A site that mixes acidic loops with hydrophobic helical surface poses a two-sided chemical problem: a binder must cover the nonpolar patches without leaving nearby charges and backbone groups short of partners. Here the site belonged to a DUF385 domain-containing protein from a Candidatus Lokiarchaeota archaeon, and the binder was a nanobody. The structures and binding effects below, however reasonable they look, were computed and not measured.

Target sequence: MEKKRRTPLEYRRYEDEIIIFAARGENATWVKNMRAYPKDVEATIGFHTFKPRIEFISEVGQKLKIIKWYIATYAKAARMLFGWDLENDDLETSNFEKLVNLLTMVLLHED

Starting nanobody: QVQLVESGGGPVEAGGSLRLSCAASGRTSSIAYLAWFRQAPGKEREFLSVLRWKRGTTSIADSVKGRFTMSRDPAKITVYLQMNGLKPEDTAVYYCAAQAKGQVGPPELAEFMNDWGQGTQVTVSS

In silico complex, binder last:
């Protein structure tokens, strides 16, 4: 018997799709639940509830592109989510390898 | 590339205080953050505090706020953890860690630390 779980998450719109992130990656409880029961997932934004088609982004190049887009678009939130530090980090020379490998990214498609 | 040496651990009575030190050497100009973590037997490594080296500003985990404070001596490239009101639950190995400039990732997460000290044991008796 599976209990319904609700997790409030910050989302962004990436290329008109809803994207969400787990900074703790695959260790996040909501990530584990979403992988185990993808067809049971519902998303609510405001008063709109829907059953998304779920896409985990796994390709390193795509993940890095999205991280850099996020930093460029939402610099303050990137400090909280990615530890982005304007005084110590640089988009061209900094090491994103650990972040790309650890971060879980999910697109929620409204088909 | 950065060597970190913790000191100041040892036995202490409940209610007592200790001051831990972490001296950094090597490529210390590469340091963006210095942090304290601890690991009790059978538990995961727990974040305690972090100091942003350039500004000297600190952040303390809620679980120890009010009892632990972090500070630095910039001339010695050394950070301190002042621990007051110690409880048996604080018994752990205490680790110093460094995150390098250019390493992207939250400094509160152990996975994003580039260099670790050997740890110093703190044992709090009742």
């Amino acid at each position: 018997m599976e209990k319904k779980r609700r997790t409030p998450l910050e989302y962004r719109r990436y290329e008109d799709e809803i994207i969400i992130f787990a900074a703790r990656g695959e260790n996040a409880t909501w990530v584990k639940n979403m992988r185990a029961y993808p067809k049971d997932v519902e998303a609510t934004i405001g008063f709109h509830t829907f059953k998304p088609r779920i896409e985990f982004i796994s390709e390193v190049g795509q993940k890095l592109k999205i991280i850099k887009w996020y930093i460029a678009t939402y610099a303050k939130a990137a400090r909280m989510l990615f530890g982005w530090d304007l005084e110590n980090d640089d988009l061209e020379t900094s090491n994103f390898e650990k972040l790309v490998n650890l971060l879980t990214m999910v697109l929620l498609h409204e088909d | 590339q950065v060597q970190l040496v913790e000191s100041g651990g040892g036995p202490v009575e409940a209610g007592g205080s200790l001051r831990l030190s972490c001296a950094a050497s090597g490529r210390t100009s590469s340091i963006a953050y210095l942090a304290w973590f601890r690991q009790a037997p059978g538990k995961e490594r727990e974040f305690l505090s972090v100091l942003r080296w350039k500004r000297g500003t600190t952040s303390i985990a809620d679980s120890v706020k009010g009892r632990f404070t972090m500070s630095r001596d910039p001339a010695k490239i050394t950070v301190y953890l002042q621990m007051n009101g110690l409880k048996p639950e604080d018994t752990a190995v205490y680790y110093c860690a460094a995150q390098a400039k250019g390493q992207v990732g939250p400094p509160e997460l152990a996975e994003f630390m580039n260099d670790w000290g050997q740890g110093t044991q703190v044992t709090v008796s009742s």

Numbering is sequential along each chain and follows no antibody scheme. Each variant was built on the baseline, meaning the best design so far, and compared with it.

## Variant 1: F112S

The binder's F112, in CDR3, packed against the target's helical K98, L99 and L102. With serine there, the design was far inferior by the score. No reliable pose emerged, probably because a small polar side chain could not cover this hydrophobic patch.

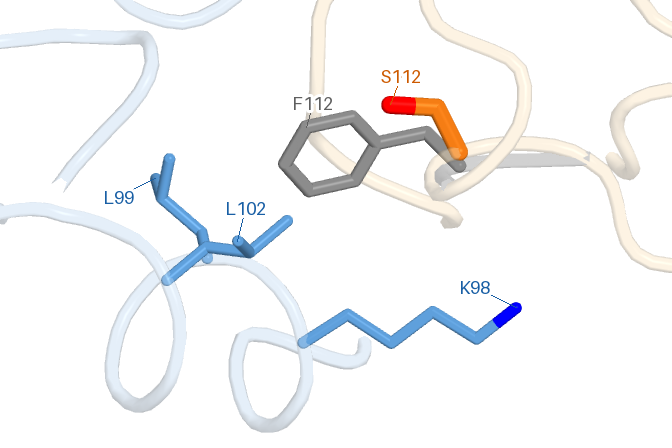
F112S is overlaid on the earlier pose, with the old side chain in gray, the new one in orange and target K98, L99 and L102 in blue. Each close-up shows one of several predicted models, with close polar atoms joined by dashes; some don't hold up in repeat predictions, and the text doesn't count them.

## Variant 2: G105V

G105 in CDR3 made a backbone-to-backbone hydrogen bond with target F82. The score put the valine variant far below the baseline. Its placement was uncertain; this close backbone approach may have required glycine's small size or flexibility.

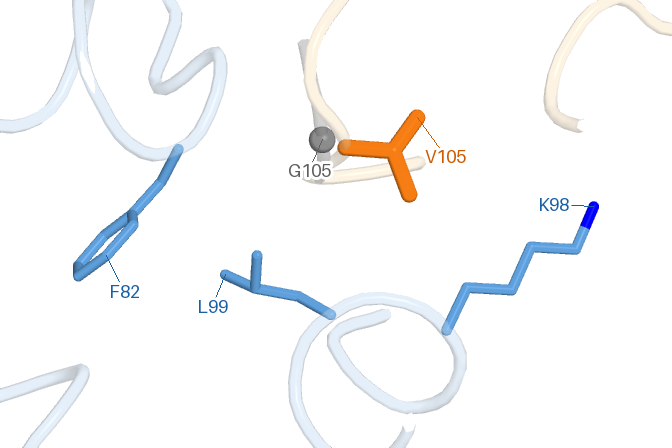
G105V is shown with target F82, K98 and L99.

## Variant 3: R55T+G105Q

R55 in CDR2 formed a salt bridge with target E87, while G105 bonded to the target's F82 backbone. Replacing both gave a far inferior score and no dependable pose. Losing the charge, losing the glycine or both could have been responsible.

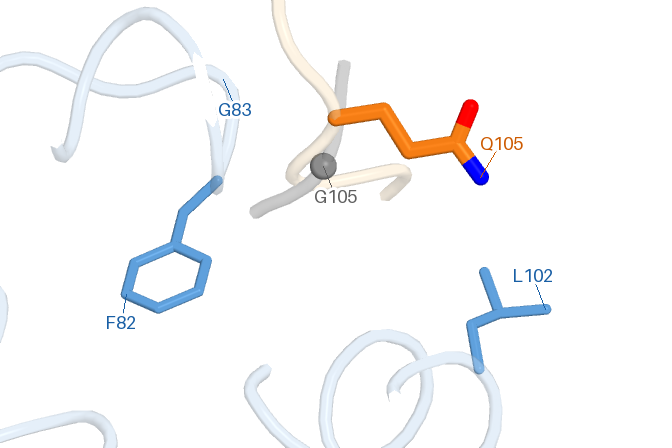
G105Q is shown with target F82, G83 and L102.

## Variant 4: G102D

The binder's G102, in CDR3, hydrogen-bonded through its backbone to target N88, D89 and N95. Aspartate proved far inferior by the score. The complex could not be modelled confidently. The loop may have needed a backbone shape that glycine adopts easily, and a carboxylate near target D89 could have added repulsion.

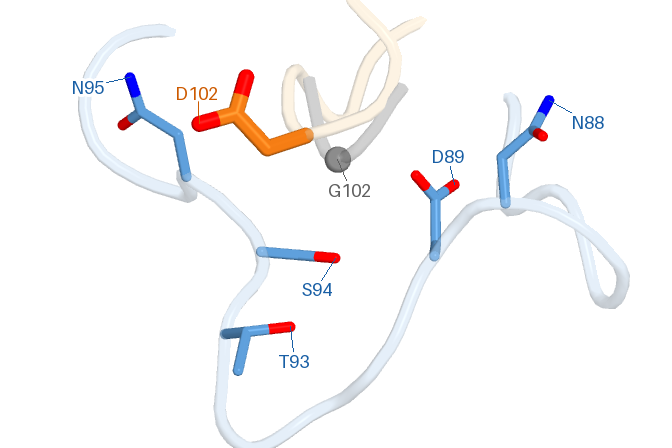
G102D is shown with target N88, D89, T93, S94 and N95.

## Variant 5: R52L

R52 in CDR2 formed salt bridges with target D85 and E87, but also lay near the target's like-charged R79. By the score, leucine was far inferior. It only grazed target D85 and N88, and binder A32 lost its packing on N88, although binder K54 gained a salt bridge to E87. A hydrocarbon side chain apparently offered this acidic loop too little.

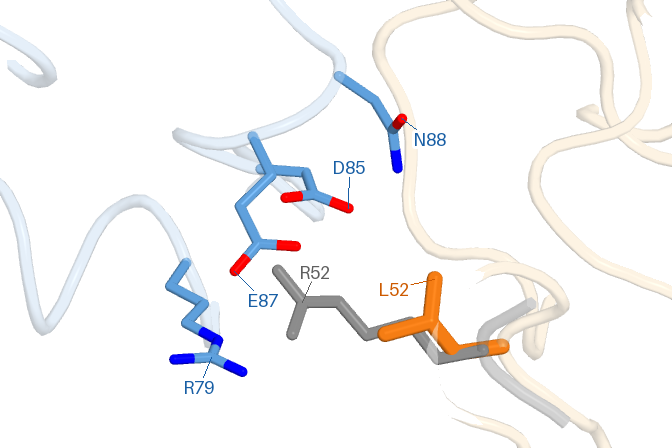
R52L is shown with target R79, D85, E87 and N88.

## Variant 6: R52H+N114D

R52 again started from its two salt bridges, while N114 in CDR3 only brushed target K98. The pair was superior by the score and became the baseline.

H52 hydrogen-bonded to target D85 and packed on E87, which also gained a salt bridge from binder K54 and packing from R55. D114 still only brushed K98. Binder A32 and G102 each lost a contact with target N88, and Y33 lost its hydrogen bond to D85. Mostly neutral histidine may have kept a polar link while easing repulsion from target R79, and aspartate may have complemented K98, but neither substitution was tested alone.

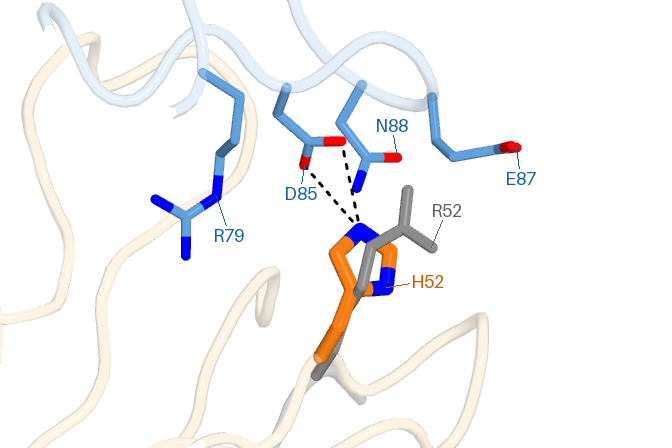
R52H is shown with target R79, D85, E87 and N88.

## Variant 7: H52T

Threonine replaced the histidine that contacted target D85 and E87. The result was far inferior by the score. T52 held no lasting contact, K54 lost its salt bridge and packing with E87, and R55 lost its packing there. Binder L109 did pick up target A23. Threonine was probably too short to reach the acidic loop and steady the neighboring contacts.

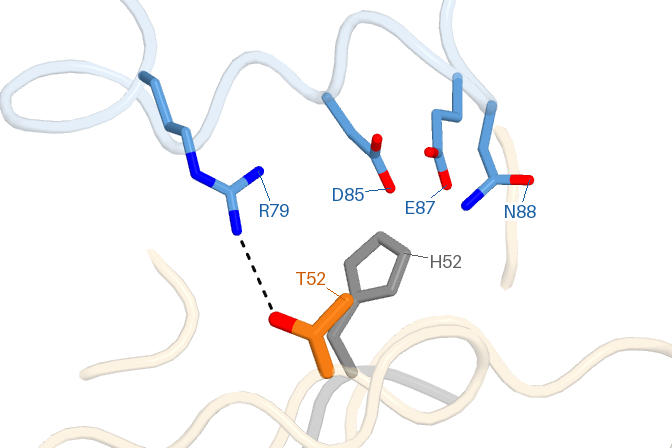
H52T is shown with target R79, D85, E87 and N88.

## Variant 8: V104E

V104 in CDR3 packed against target W84, N95 and F96, and shared a backbone hydrogen bond with N95. Glutamate left the design far inferior by the score, without a credible pose. Burying a charge against two aromatic residues was the likely cost.

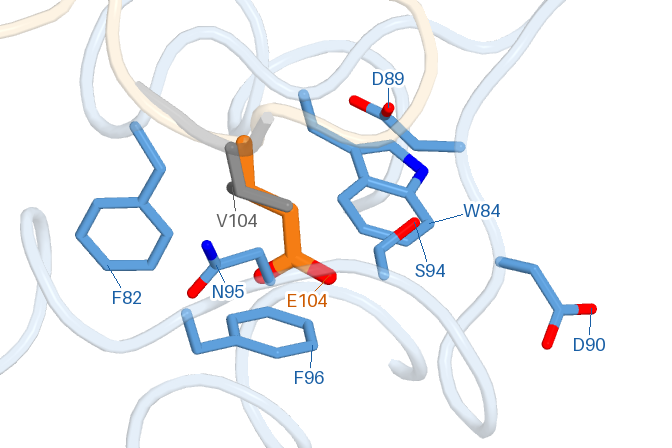
V104E is overlaid on the earlier pose, with target residues including W84, N95 and F96.

## Variant 9: G102S

In this baseline, binder G102 made backbone hydrogen bonds to target D89 and N95. The serine variant scored as far inferior and had no settled pose. Since serine is small and neutral, backbone geometry seemed a better explanation than charge alone.

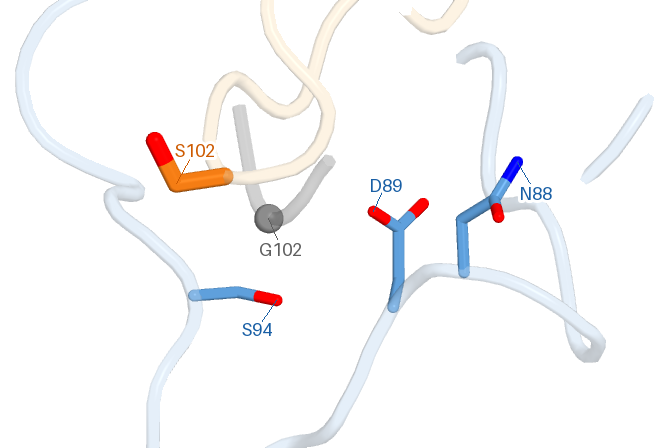
G102S is shown with target N88, D89 and S94.

## Variant 10: Q103D

Q103 in CDR3 made only glancing contact with target D89, N95 and K98. The score was essentially unchanged, and the baseline stayed. D103 grazed D89 and N95, while binder L109 gained packing on target A23 and V104 lost its packing on N95. This side chain appeared to contribute little.

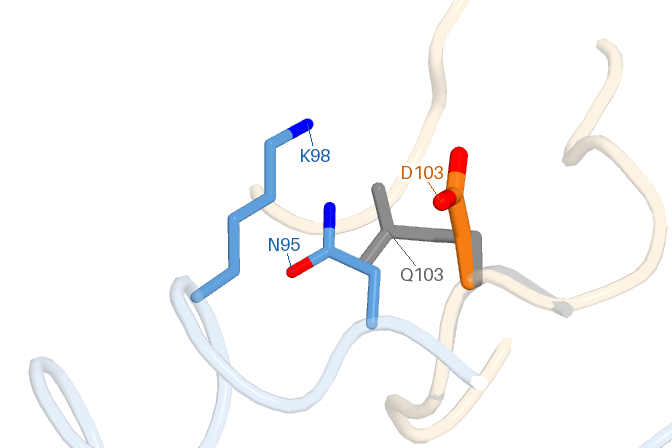
Q103D is shown with target N95 and K98.

## Variant 11: G102D

Aspartate was tried at binder G102 again, now with H52 and D114 present and the glycine bonded to target D89 and N95. It was far inferior by the score. No trustworthy pose appeared, suggesting that the changes elsewhere had not relaxed this position's demands.

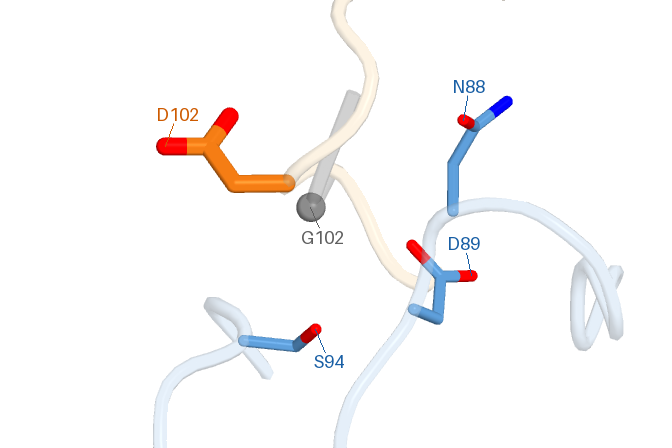
G102D is overlaid on the earlier pose, with target N88, D89 and S94.

## Variant 12: F112D

Aspartate replaced the binder's ring that rested on target K98, L99 and L102. The score marked this variant as far inferior, and its docking was unresolved. Any attraction to the lysine apparently could not replace nonpolar packing.

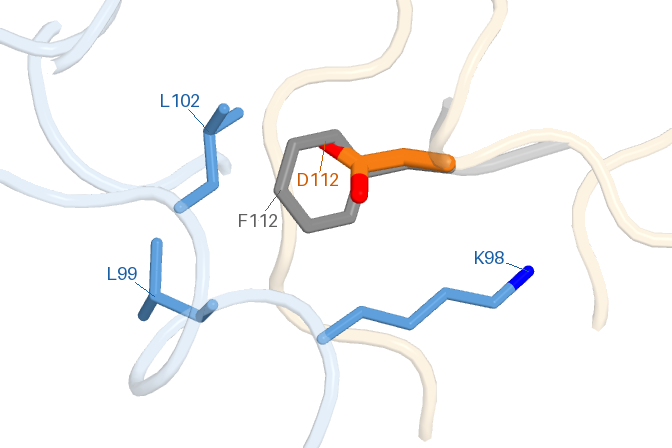
F112D is overlaid on the earlier pose, with target K98, L99 and L102.

## Variant 13: G105N+F112Q

Two amides replaced G105, bonded to the target's F82 backbone, and F112, packed on target K98, L99 and L102. Together they were far inferior by the score and yielded no reliable pose. Both positions had been sensitive to single substitutions, so either could have accounted for this.

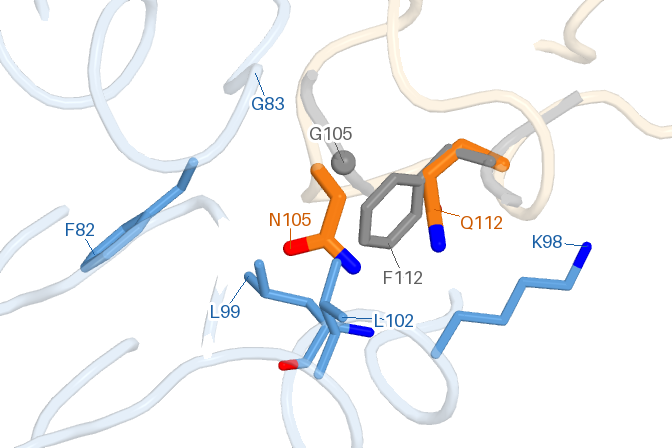
G105N+F112Q is overlaid on the earlier pose, with target F82, G83, K98, L99 and L102.

## Variant 14: G102T

Threonine took the place of the binder glycine bonded to target D89 and N95. A far inferior score followed, with no convincing pose. Its branched side chain may have restricted the backbone shape that those bonds required.

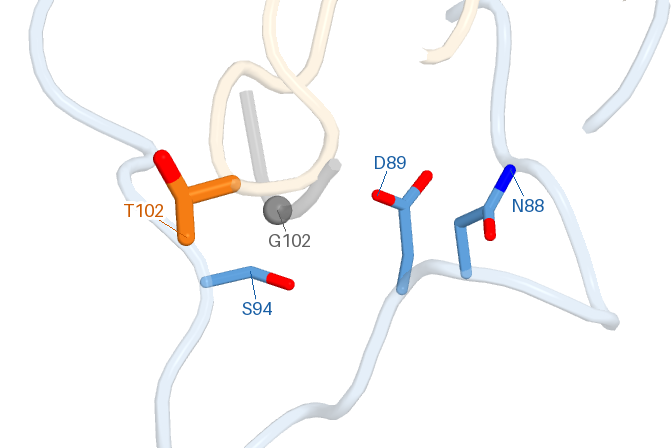
G102T is shown with target N88, D89 and S94.

## Variant 15: P106L

P106 in CDR3 packed on target F82 and G83. Leucine was superior by the score and was carried forward. It kept both partners, while binder V104 traded packing on target N95 for D89, and M113 gained a backbone hydrogen bond to target K98. A larger nonpolar side chain may have fitted the surface better, or removing proline may have let the loop settle.

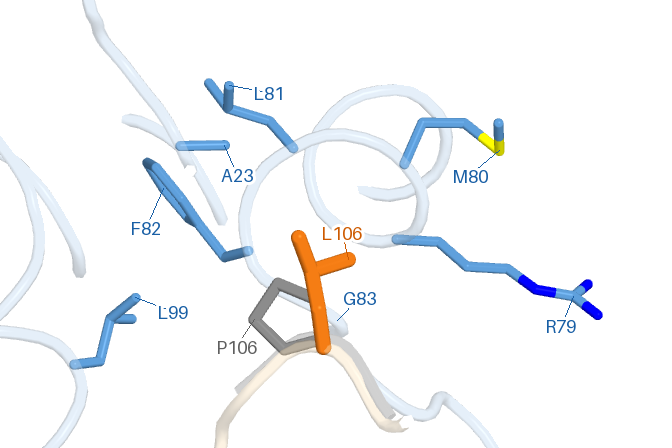
P106L is shown with target residues including M80, L81, F82, G83 and L99.

## Variant 16: Y33N+G102W

Y33 in CDR1 by now only skimmed target D85, while binder G102 still bonded to target D89 and N95. The combination was inferior by the score. N33 had no persistent contact, and W102 kept the N95 bond but lost the one to D89. Binder H52 and K54 stopped packing on target E87, though R55 gained a salt bridge to D85. Losing the glycine was a plausible cause, but this variant could not separate the two substitutions.

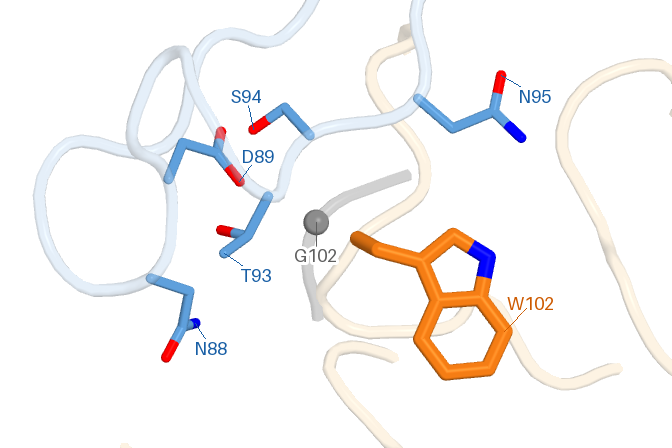
G102W is shown with target N88, D89, T93, S94 and N95.

## Variant 17: Y33N

The binder's Y33, with its faint contact to target D85, was now replaced alone. By the score this variant was superior, and it became the baseline. N33 also only skimmed D85, and a salt bridge between binder D114 and target K98 was lost, so the contacts did not explain the gain. The result did point to G102W as the liability in the previous pair.

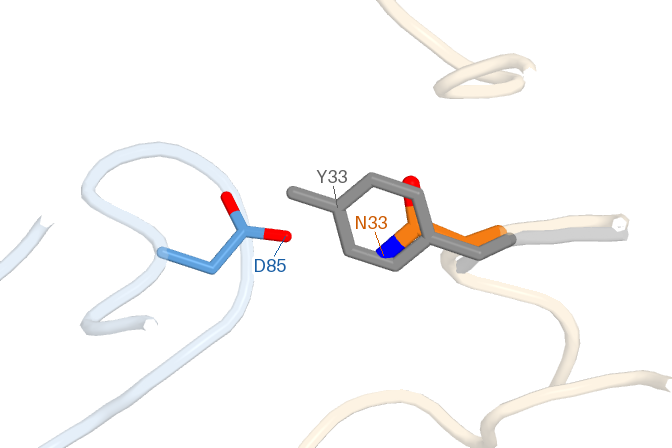
Y33N is shown with target D85.

## Variant 18: K54R+F112I

K54 in CDR2 packed on target E87 and formed a salt bridge with it, while F112 covered target K98, L99 and L102. The variant was about level by the score and was not adopted.

R54 only grazed E87, which also lost packing from binder H52. I112 kept K98 and L102 but not L99. Binder G102 gained a backbone bond to target N88, Q103 packed on target N95, and E111 packed on target L102. Isoleucine probably preserved enough hydrophobic cover, though opposing effects of the two substitutions could have cancelled.

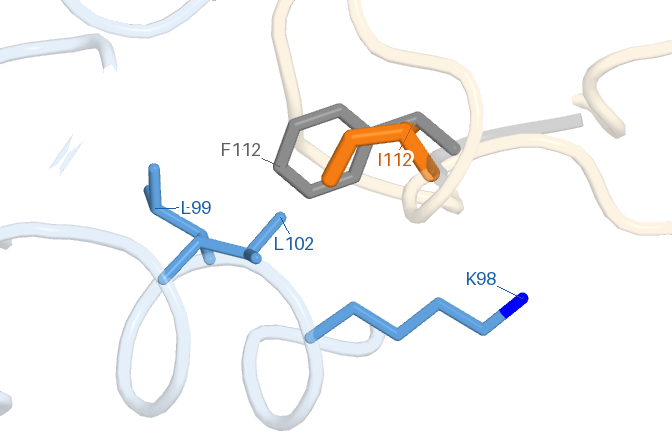
F112I is shown with target K98, L99 and L102.

## Variant 19: G102K

Lysine replaced binder G102, whose backbone bonded to target D89 and N95. It was inferior by the score. K102 kept the N95 bond, hydrogen-bonded to target T93 and packed on S94, but the D89 bond disappeared, as did binder K54's packing on target E87.

Lysine and tryptophan both retained a pose where smaller replacements had not, albeit on later baselines, so bulk alone was not the explanation. Glycine's backbone freedom remained the likeliest common factor.

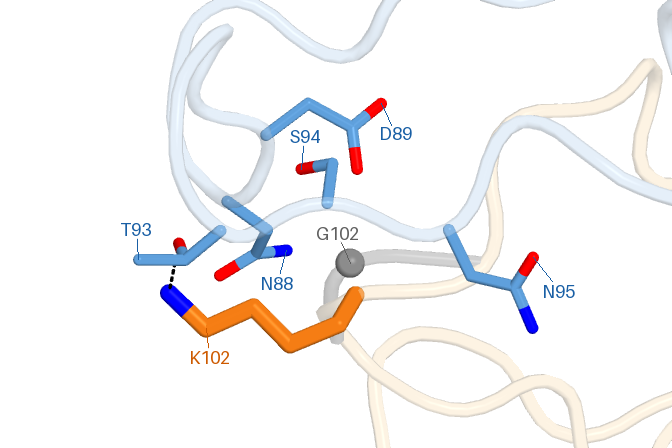
G102K is shown with target N88, D89, T93, S94 and N95.

## The final design

The best design overall was variant 17, carrying Y33N+R52H+P106L+N114D. It was far superior to the start by the score, and its interface was predicted with confidence.

Final nanobody: QVQLVESGGGPVEAGGSLRLSCAASGRTSSIANLAWFRQAPGKEREFLSVLHWKRGTTSIADSVKGRFTMSRDPAKITVYLQMNGLKPEDTAVYYCAAQAKGQVGLPELAEFMDDWGQGTQVTVSS

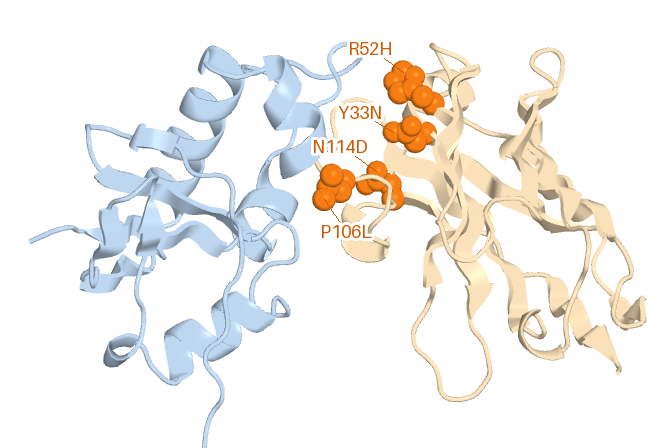
The whole final complex is shown with the target in pale blue, the binder in pale orange and the side chains that differ from the start as orange spheres.

## What the target wanted

The predictions favored a CDR3 that combined backbone hydrogen bonds with nonpolar packing. Glycine was preferred at binder 102, against target D89 and N95, and at binder 105, against target F82. Valine at binder 104 suited target W84 and F96, and leucine at 106 suited F82 and G83. Binder 112 needed a sizeable hydrophobic side chain over the target's K98, L99 and L102, with phenylalanine retained and isoleucine tolerated in one pairing.

At the target's acidic D85 and E87, the predictions favored a polar side chain with enough reach at binder 52. The best design had histidine there, with K54 and R55 supplying salt bridges to E87. Asparagine was preferred to tyrosine at binder 33, and position 103 tolerated aspartate. The changes to avoid for predicted binding were replacing either glycine, putting a charge like glutamate at 104 or a small polar residue at 112, and using leucine or threonine at 52.